The binder covers a patch of helices and loops on a hydrogenase maturation protease from Methanomicrobiales, where leucine and phenylalanine side chains lie among charged and polar ones. It is a helical minibinder of 92 residues. The structures and binding effects described here, however plausible, are computed rather than measured.

Target sequence: MKMLLGIGNTLRRDDGAGNYIAHRMKETDWTAVDCGTVPENFTSVVRRNHPALLVFVDASRMGLSPGEFRRVGKEEIEDVSIGTHSLPLSHLIDFLADAAEEILFIGIEPEIVADGEGLSESVVEGAERLIEMLKKERVFDIEQLSLTRR

Starting binder sequence: HLSRKEQIIYERYATLFFYYAVDYAGIDDLDDDNYEKDFEELEDLIENHDELYDEFLKFLEKYGVKMTKEELKELAYEVIEEAKEEKKKQKQ

A model of the two together, with the target as the first chain:
Amino acid sequence: MKMLLGIGNTLRRDDGAGNYIAHRMKETDWTAVDCGTVPENFTSVVRRNHPALLVFVDASRMGLSPGEFRRVGKEEIEDVSIGTHSLPLSHLIDFLADAAEEILFIGIEPEIVADGEGLSESVVEGAERLIEMLKKERVFDIEQLSLTRR
Amino acid sequence: HLSRKEQIIYERYATLFFYYAVDYAGIDDLDDDNYEKDFEELEDLIENHDELYDEFLKFLEKYGVKMTKEELKELAYEVIEEAKEEKKKQKQ
């Protein structure tokens, strides 16, 4: 079974991208959960479902064009995080390592992170492209983020 | 003294521990009409079941989170009380 946890804050414009994607994925054969800003509240749900594939989705500043998305390695998630006061998601993933057969994190680049509701057009378009890849089970075709130092 | 940031982080680890305890107890749904009994079972686990702490404290130690068992227990009770208050508000 496939499970998706969308993380974000719908009151901060494009920081609601994960929430948007989770809601859209509820129309599919995925078990999708809108976690808001507290994914740690849903660890028992993950353990009960014991998914073959667990995907986290969050807005991430990766230095890409808005709406672009990448798979992000566990050790790099905090480097691209836009949240404050969050439990480090890499720690949550380690805590869940035995609860799922495969765990992935997908970051989506925001255009606007500011007070307000609603995603920018570029992020909606990117989110819809990601949703189509998830529905077609092409998650491993998503490009891995490569952080260049210099 | 813990900074405000440190307090918030510790509270989130206590929340993670709370849901770890929910899974340990085999509780499928905290939202049902029996939630008060479920919270009593969680309180008993947190107070009396040392094995629950052993695994979670090893996890915290791995990441350099220096919460004592006593601090974790105290914050876990706070999480439980907040969750109880949220359930009371949701009863309409």

At the start, the binder's first helix lies across the patch, with Arg12 forming a salt bridge to target Glu40 and Tyr13 a hydrogen bond to target His91. Its third helix meets target His91, Asp94 and Phe95. Each mutant is made from the running best and compared with it.

The first mutant changes aspartate 28 to lysine in a binder loop, and predicted binding is about the same. The aspartate only grazes target Arg48, whereas the lysine rests against it and makes a backbone hydrogen bond. The closer contact brings no clear benefit, so the starting design remains the running best.

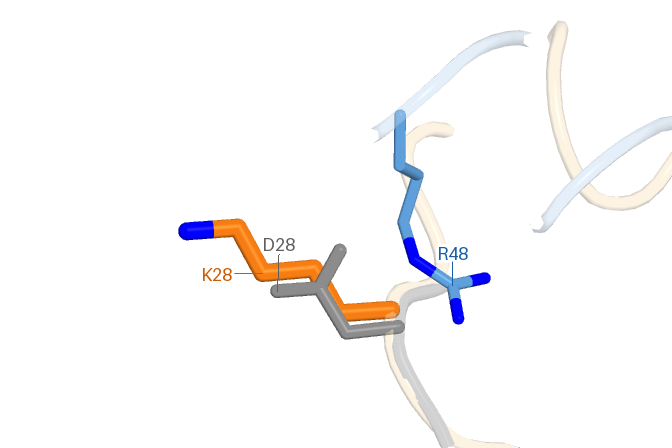
Aspartate 28 to lysine beside target Arg48, with the old side chain in gray, the new one in orange and the target in blue. Dashes in these pictures mark polar contacts in a single prediction; only those that persist from model to model count as bonds in the text.

Changing aspartate 28 to alanine also leaves the prediction essentially level. The alanine cannot be placed reliably, but the result suggests that the aspartate's glancing contact with target Arg48 contributes little. Aspartate stays.

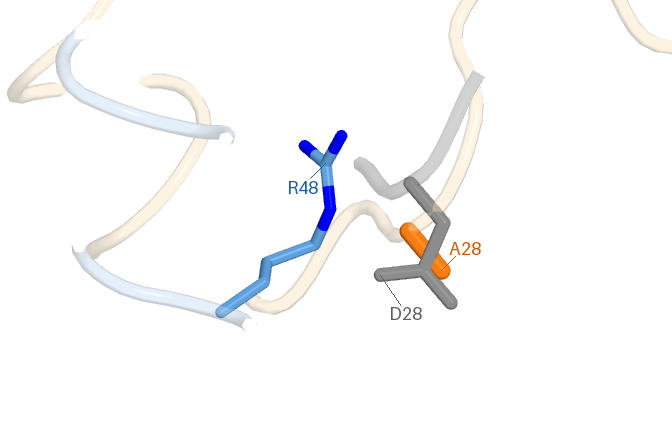
Aspartate 28 to alanine, shown with target Arg48.

In the first helix, changing leucine 16 to methionine is predicted to boost binding. Both residues touch target Glu40 and Phe95, but methionine trades Thr43 for Leu87 and Leu92. Its longer, unbranched side chain probably reaches further into this hydrophobic cluster. The mutant becomes the running best.

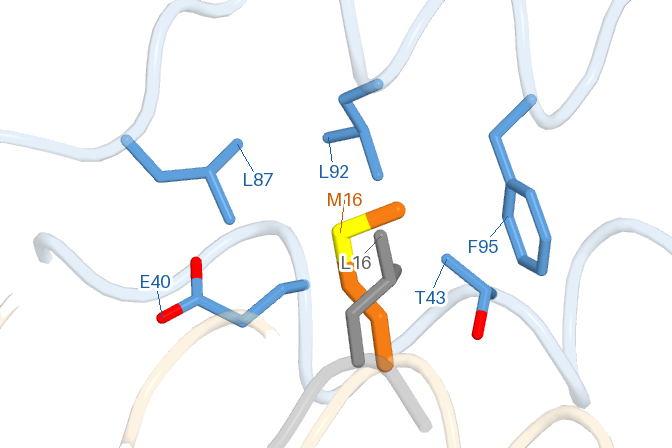
Leucine 16 to methionine among target Glu40, Thr43, Leu87, Leu92 and Phe95.

With tyrosine 13 to threonine, in the same helix, predicted binding is far weaker. The tyrosine lies against target Leu87 and hydrogen bonds to His91, while the threonine's placement is uncertain. A side chain this short probably cannot do both jobs, and tyrosine is retained.

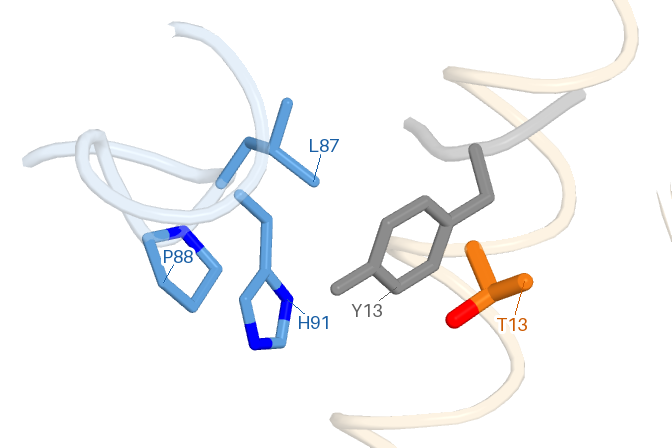
Tyrosine 13 to threonine near target Leu87, Pro88 and His91.

The nearby substitution of threonine 15 to valine makes little difference to the modelled interaction. Threonine touches target Glu40 and Asn41; valine, similar in shape but lacking the hydroxyl, keeps only Glu40. Binder Phe59 also loses contact with target His91. The hydroxyl seems dispensable, but the running best is unchanged.

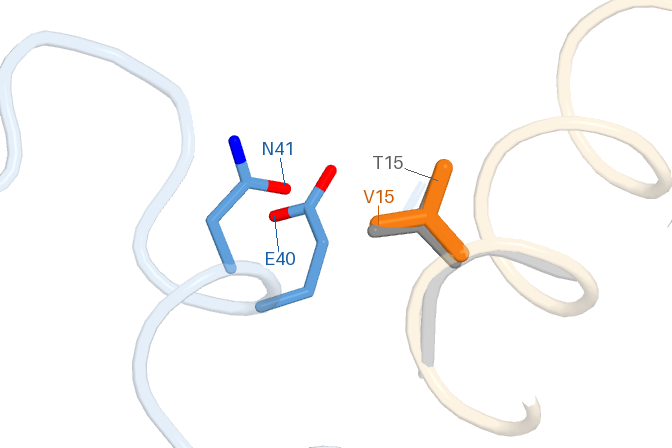
Threonine 15 to valine beside target Glu40 and Asn41.

In the third helix, changing phenylalanine 59 to leucine is expected to hurt. The aromatic ring spans target His91, Asp94 and Phe95, whereas leucine reaches only Phe95. This site appears to need a broad face as well as hydrophobicity, so phenylalanine stays.

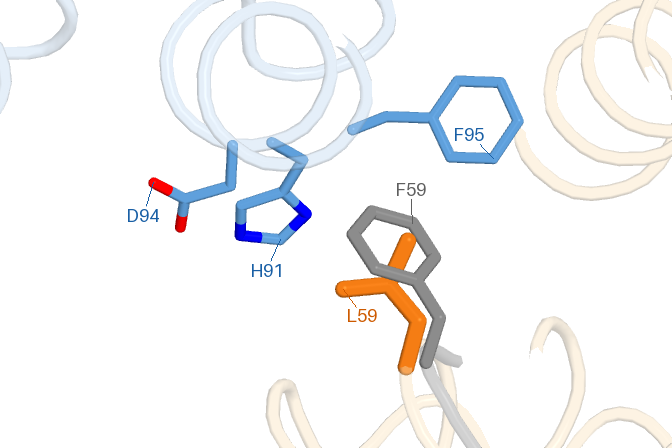
Phenylalanine 59 to leucine with target His91, Asp94 and Phe95.

Back in the first helix, aspartate 23 to glutamine comes out behind in the prediction. Glutamine keeps the contact with target Arg47 and adds one with Ser44, but it removes a negative charge near the arginine. The new contact may be too little to repay that loss, and the substitution is dropped.

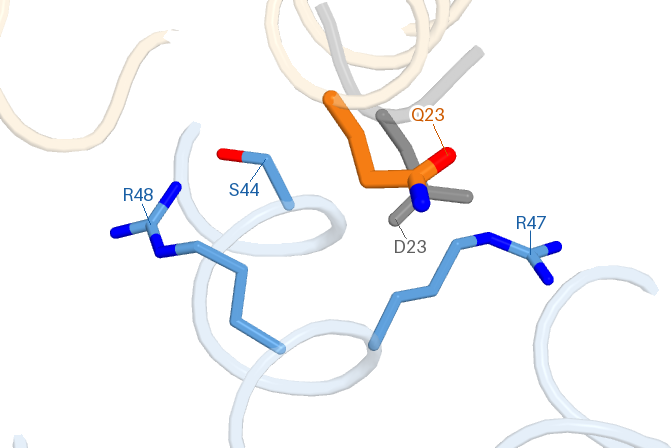
Aspartate 23 to glutamine near target Ser44, Arg47 and Arg48.

The next mutant changes tyrosine 20 to leucine, and the modelled interaction gets stronger. Either side chain leans from the first helix onto target Phe95, but with leucine present, binder Ile9 also meets target Leu87 and Pro88. The smaller residue may let the helix settle more comfortably. Leu20 joins Met16 in the running best.

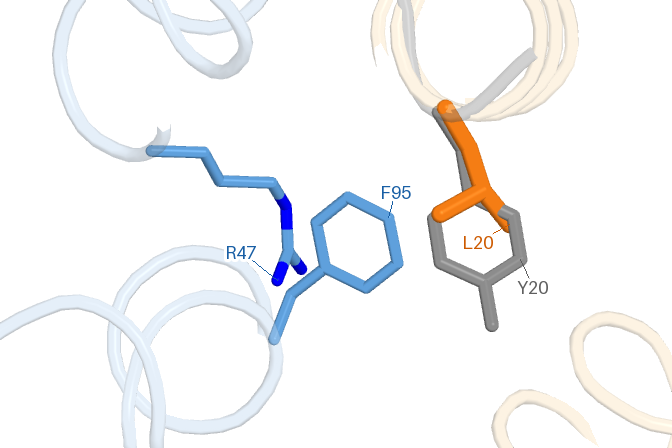
Tyrosine 20 to leucine with target Arg47 and Phe95.

Changing isoleucine 46 to asparagine, in the second helix, is predicted to diminish binding. Neither residue holds a lasting contact with the target, yet binder Lys5 loses target His85 and binder Ile9 loses target Leu87. A polar replacement may disturb the internal packing that positions the first helix. Isoleucine is kept.

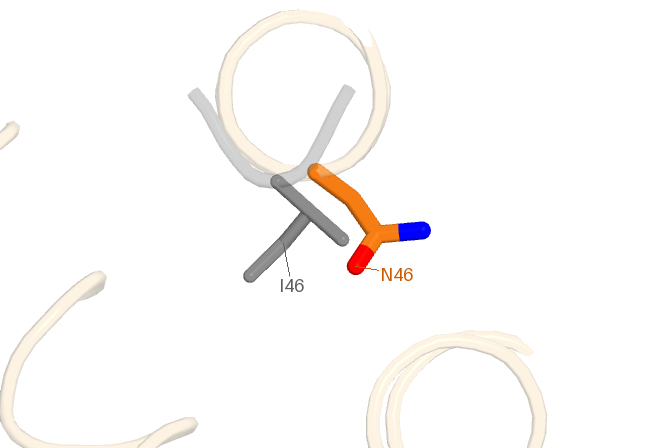
Isoleucine 46 to asparagine, with no target residue near enough to draw.

In the loop, aspartate 28 to glutamine has no clear effect on predicted binding. In the current running best, the aspartate already sits against target Arg48 with a backbone hydrogen bond, and glutamine does the same. A backbone bond can be made by many residue types, which may explain the tie. Aspartate remains.

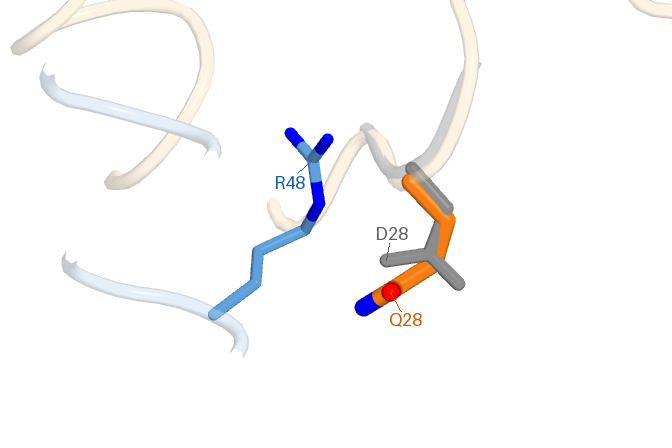
Aspartate 28 to glutamine beside target Arg48.

In the fourth helix, alanine 83 to lysine comes out ahead in the prediction. Alanine has no persistent target contact, and lysine merely brushes target Asn41. Elsewhere, binder Asp23 gains packing and a hydrogen bond with target Ser44, and binder Tyr19 swaps its packing on that serine for a backbone hydrogen bond. Binder Ile9 loses target Leu87 and Pro88. The benefit may therefore be indirect, arising from a shift of the first helix. Lys83 is carried forward.

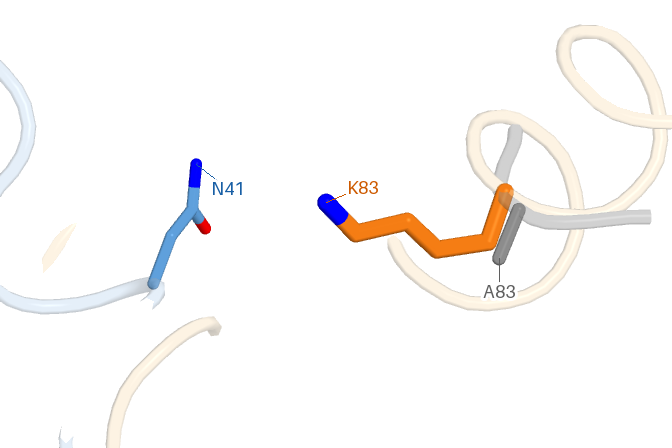
Alanine 83 to lysine, shown with target Asn41.

A double mutant combines aspartate 23 to tyrosine with tyrosine 63 to histidine, and predicted binding is stronger. Tyr23 lies against target Arg47, giving up the aspartate's salt bridge to it and its contacts with Ser44. In the third helix, His63 preserves the packing on target His91 and Asp94 and the hydrogen bond to Asp94. Binder Leu20 now reaches target Arg47, and binder Tyr19 and Val22 rest on target Ser44, although Tyr19 loses its backbone hydrogen bond. A ring against the arginine may repay the lost charge in a way glutamine does not, but neither substitution is tested alone, so the credit cannot be divided. Both enter the running best.

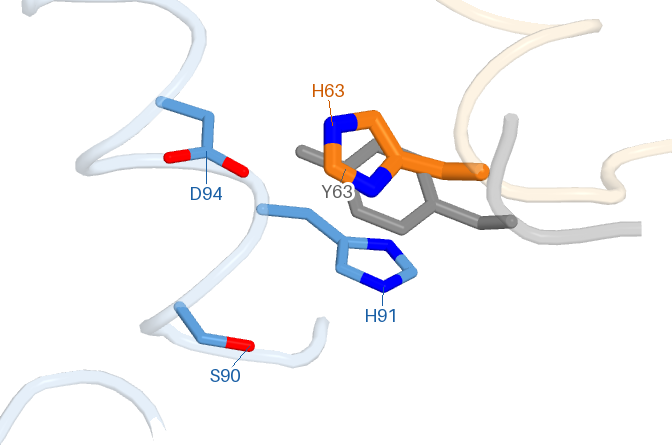
Tyrosine 63 to histidine near target Ser90, His91 and Asp94.

Changing aspartate 28 to glutamate leaves the modelled interaction much as it is. The longer acid keeps the loop's backbone hydrogen bond and packing with target Arg48, but lacks the salt bridge that aspartate makes by this stage. That bridge seems to add little, and the running best stands.

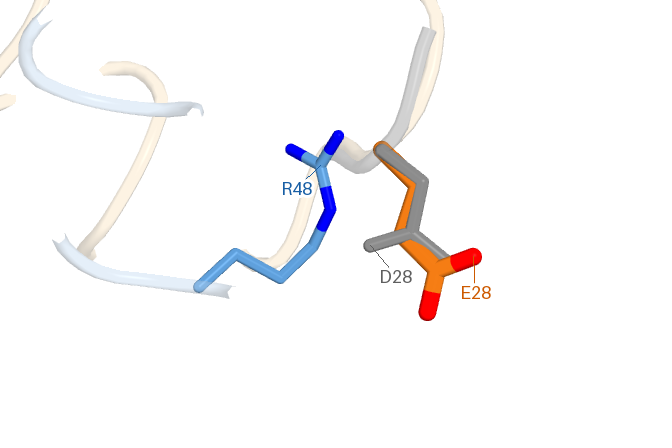
Aspartate 28 to glutamate beside target Arg48.

When leucine 20 to glutamate is paired with histidine 63 to methionine, the modelled interaction gets weaker. Glu20 still touches target Arg47 and Phe95 and adds a salt bridge to the arginine. Met63 stays against target His91 and Asp94 but loses the hydrogen bond. Meanwhile, target Ser44 gains contact with binder Tyr23 and loses it with Val22. The cost could come from a charge beside hydrophobic Phe95, from the missing hydrogen bond, or from both. Neither substitution is kept.

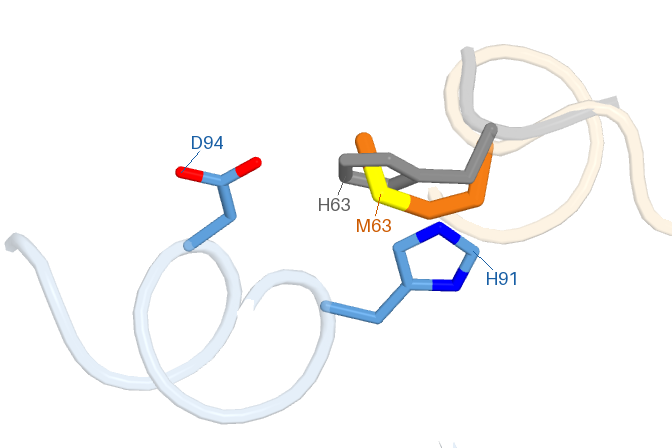
Histidine 63 to methionine with target His91 and Asp94.

In the first helix, tyrosine 19 to glutamate comes out roughly even in the prediction. Both residues touch target Asn41 and Ser44, and glutamate adds hydrogen bonds to the serine's side chain and backbone. Target Asn41 also gains packing from binder Thr15 and a hydrogen bond from Lys83. The cost of stripping water from a carboxylate may cancel these gains, and tyrosine stays.

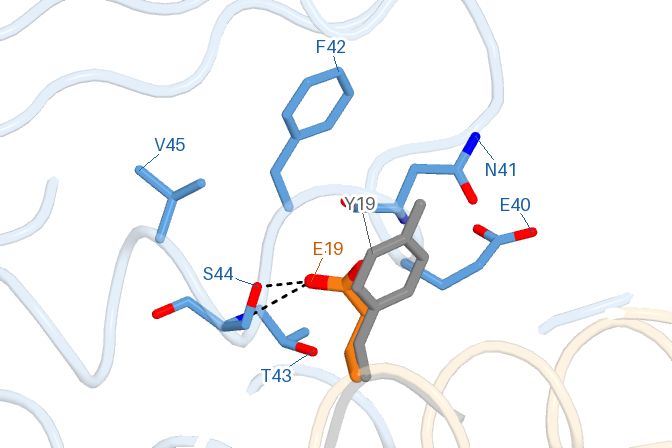
Tyrosine 19 to glutamate beside the target stretch from Glu40 to Val45, including Asn41 and Ser44.

The best design overall carries leucine 16 to methionine, tyrosine 20 to leucine, aspartate 23 to tyrosine, tyrosine 63 to histidine and alanine 83 to lysine. Its predicted binding is far stronger than that of the starting design, and its interface is modelled with confidence.

Final binder sequence: HLSRKEQIIYERYATMFFYLAVYYAGIDDLDDDNYEKDFEELEDLIENHDELYDEFLKFLEKHGVKMTKEELKELAYEVIEEKKEEKKKQKQ

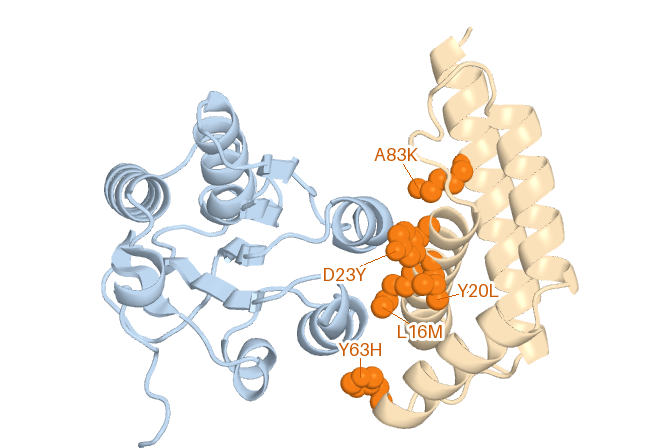
The final complex, with the target in pale blue, the binder in pale orange and the side chains that differ from the start as orange spheres.

The predictions favor a binder that covers target Leu87, Leu92 and Phe95 with well-fitted nonpolar side chains: a flexible methionine at binder position 16, a leucine at 20 and a broad aromatic ring at 59, alongside Phe56. Around that core, they favor a tyrosine at 13 that reaches target His91, and the combination of a ring at 23 against target Arg47 with a hydrogen-bonding residue at 63 facing target Asp94. Binder Arg12 pairs with target Glu40 in both the starting and final designs, though its contribution is untested. Away from the main contacts, lysine is preferred to alanine at 83, and isoleucine to asparagine at 46.

Binder positions 15, 19 and 28 tolerate the substitutions tried, and extra polar contacts there bring no clear predicted gain. The changes to avoid, as modelled, are shrinking the aromatic residues at 13 or 59, placing glutamine at 23, making position 46 polar, and combining a charge at 20 with the loss of the hydrogen bond at 63.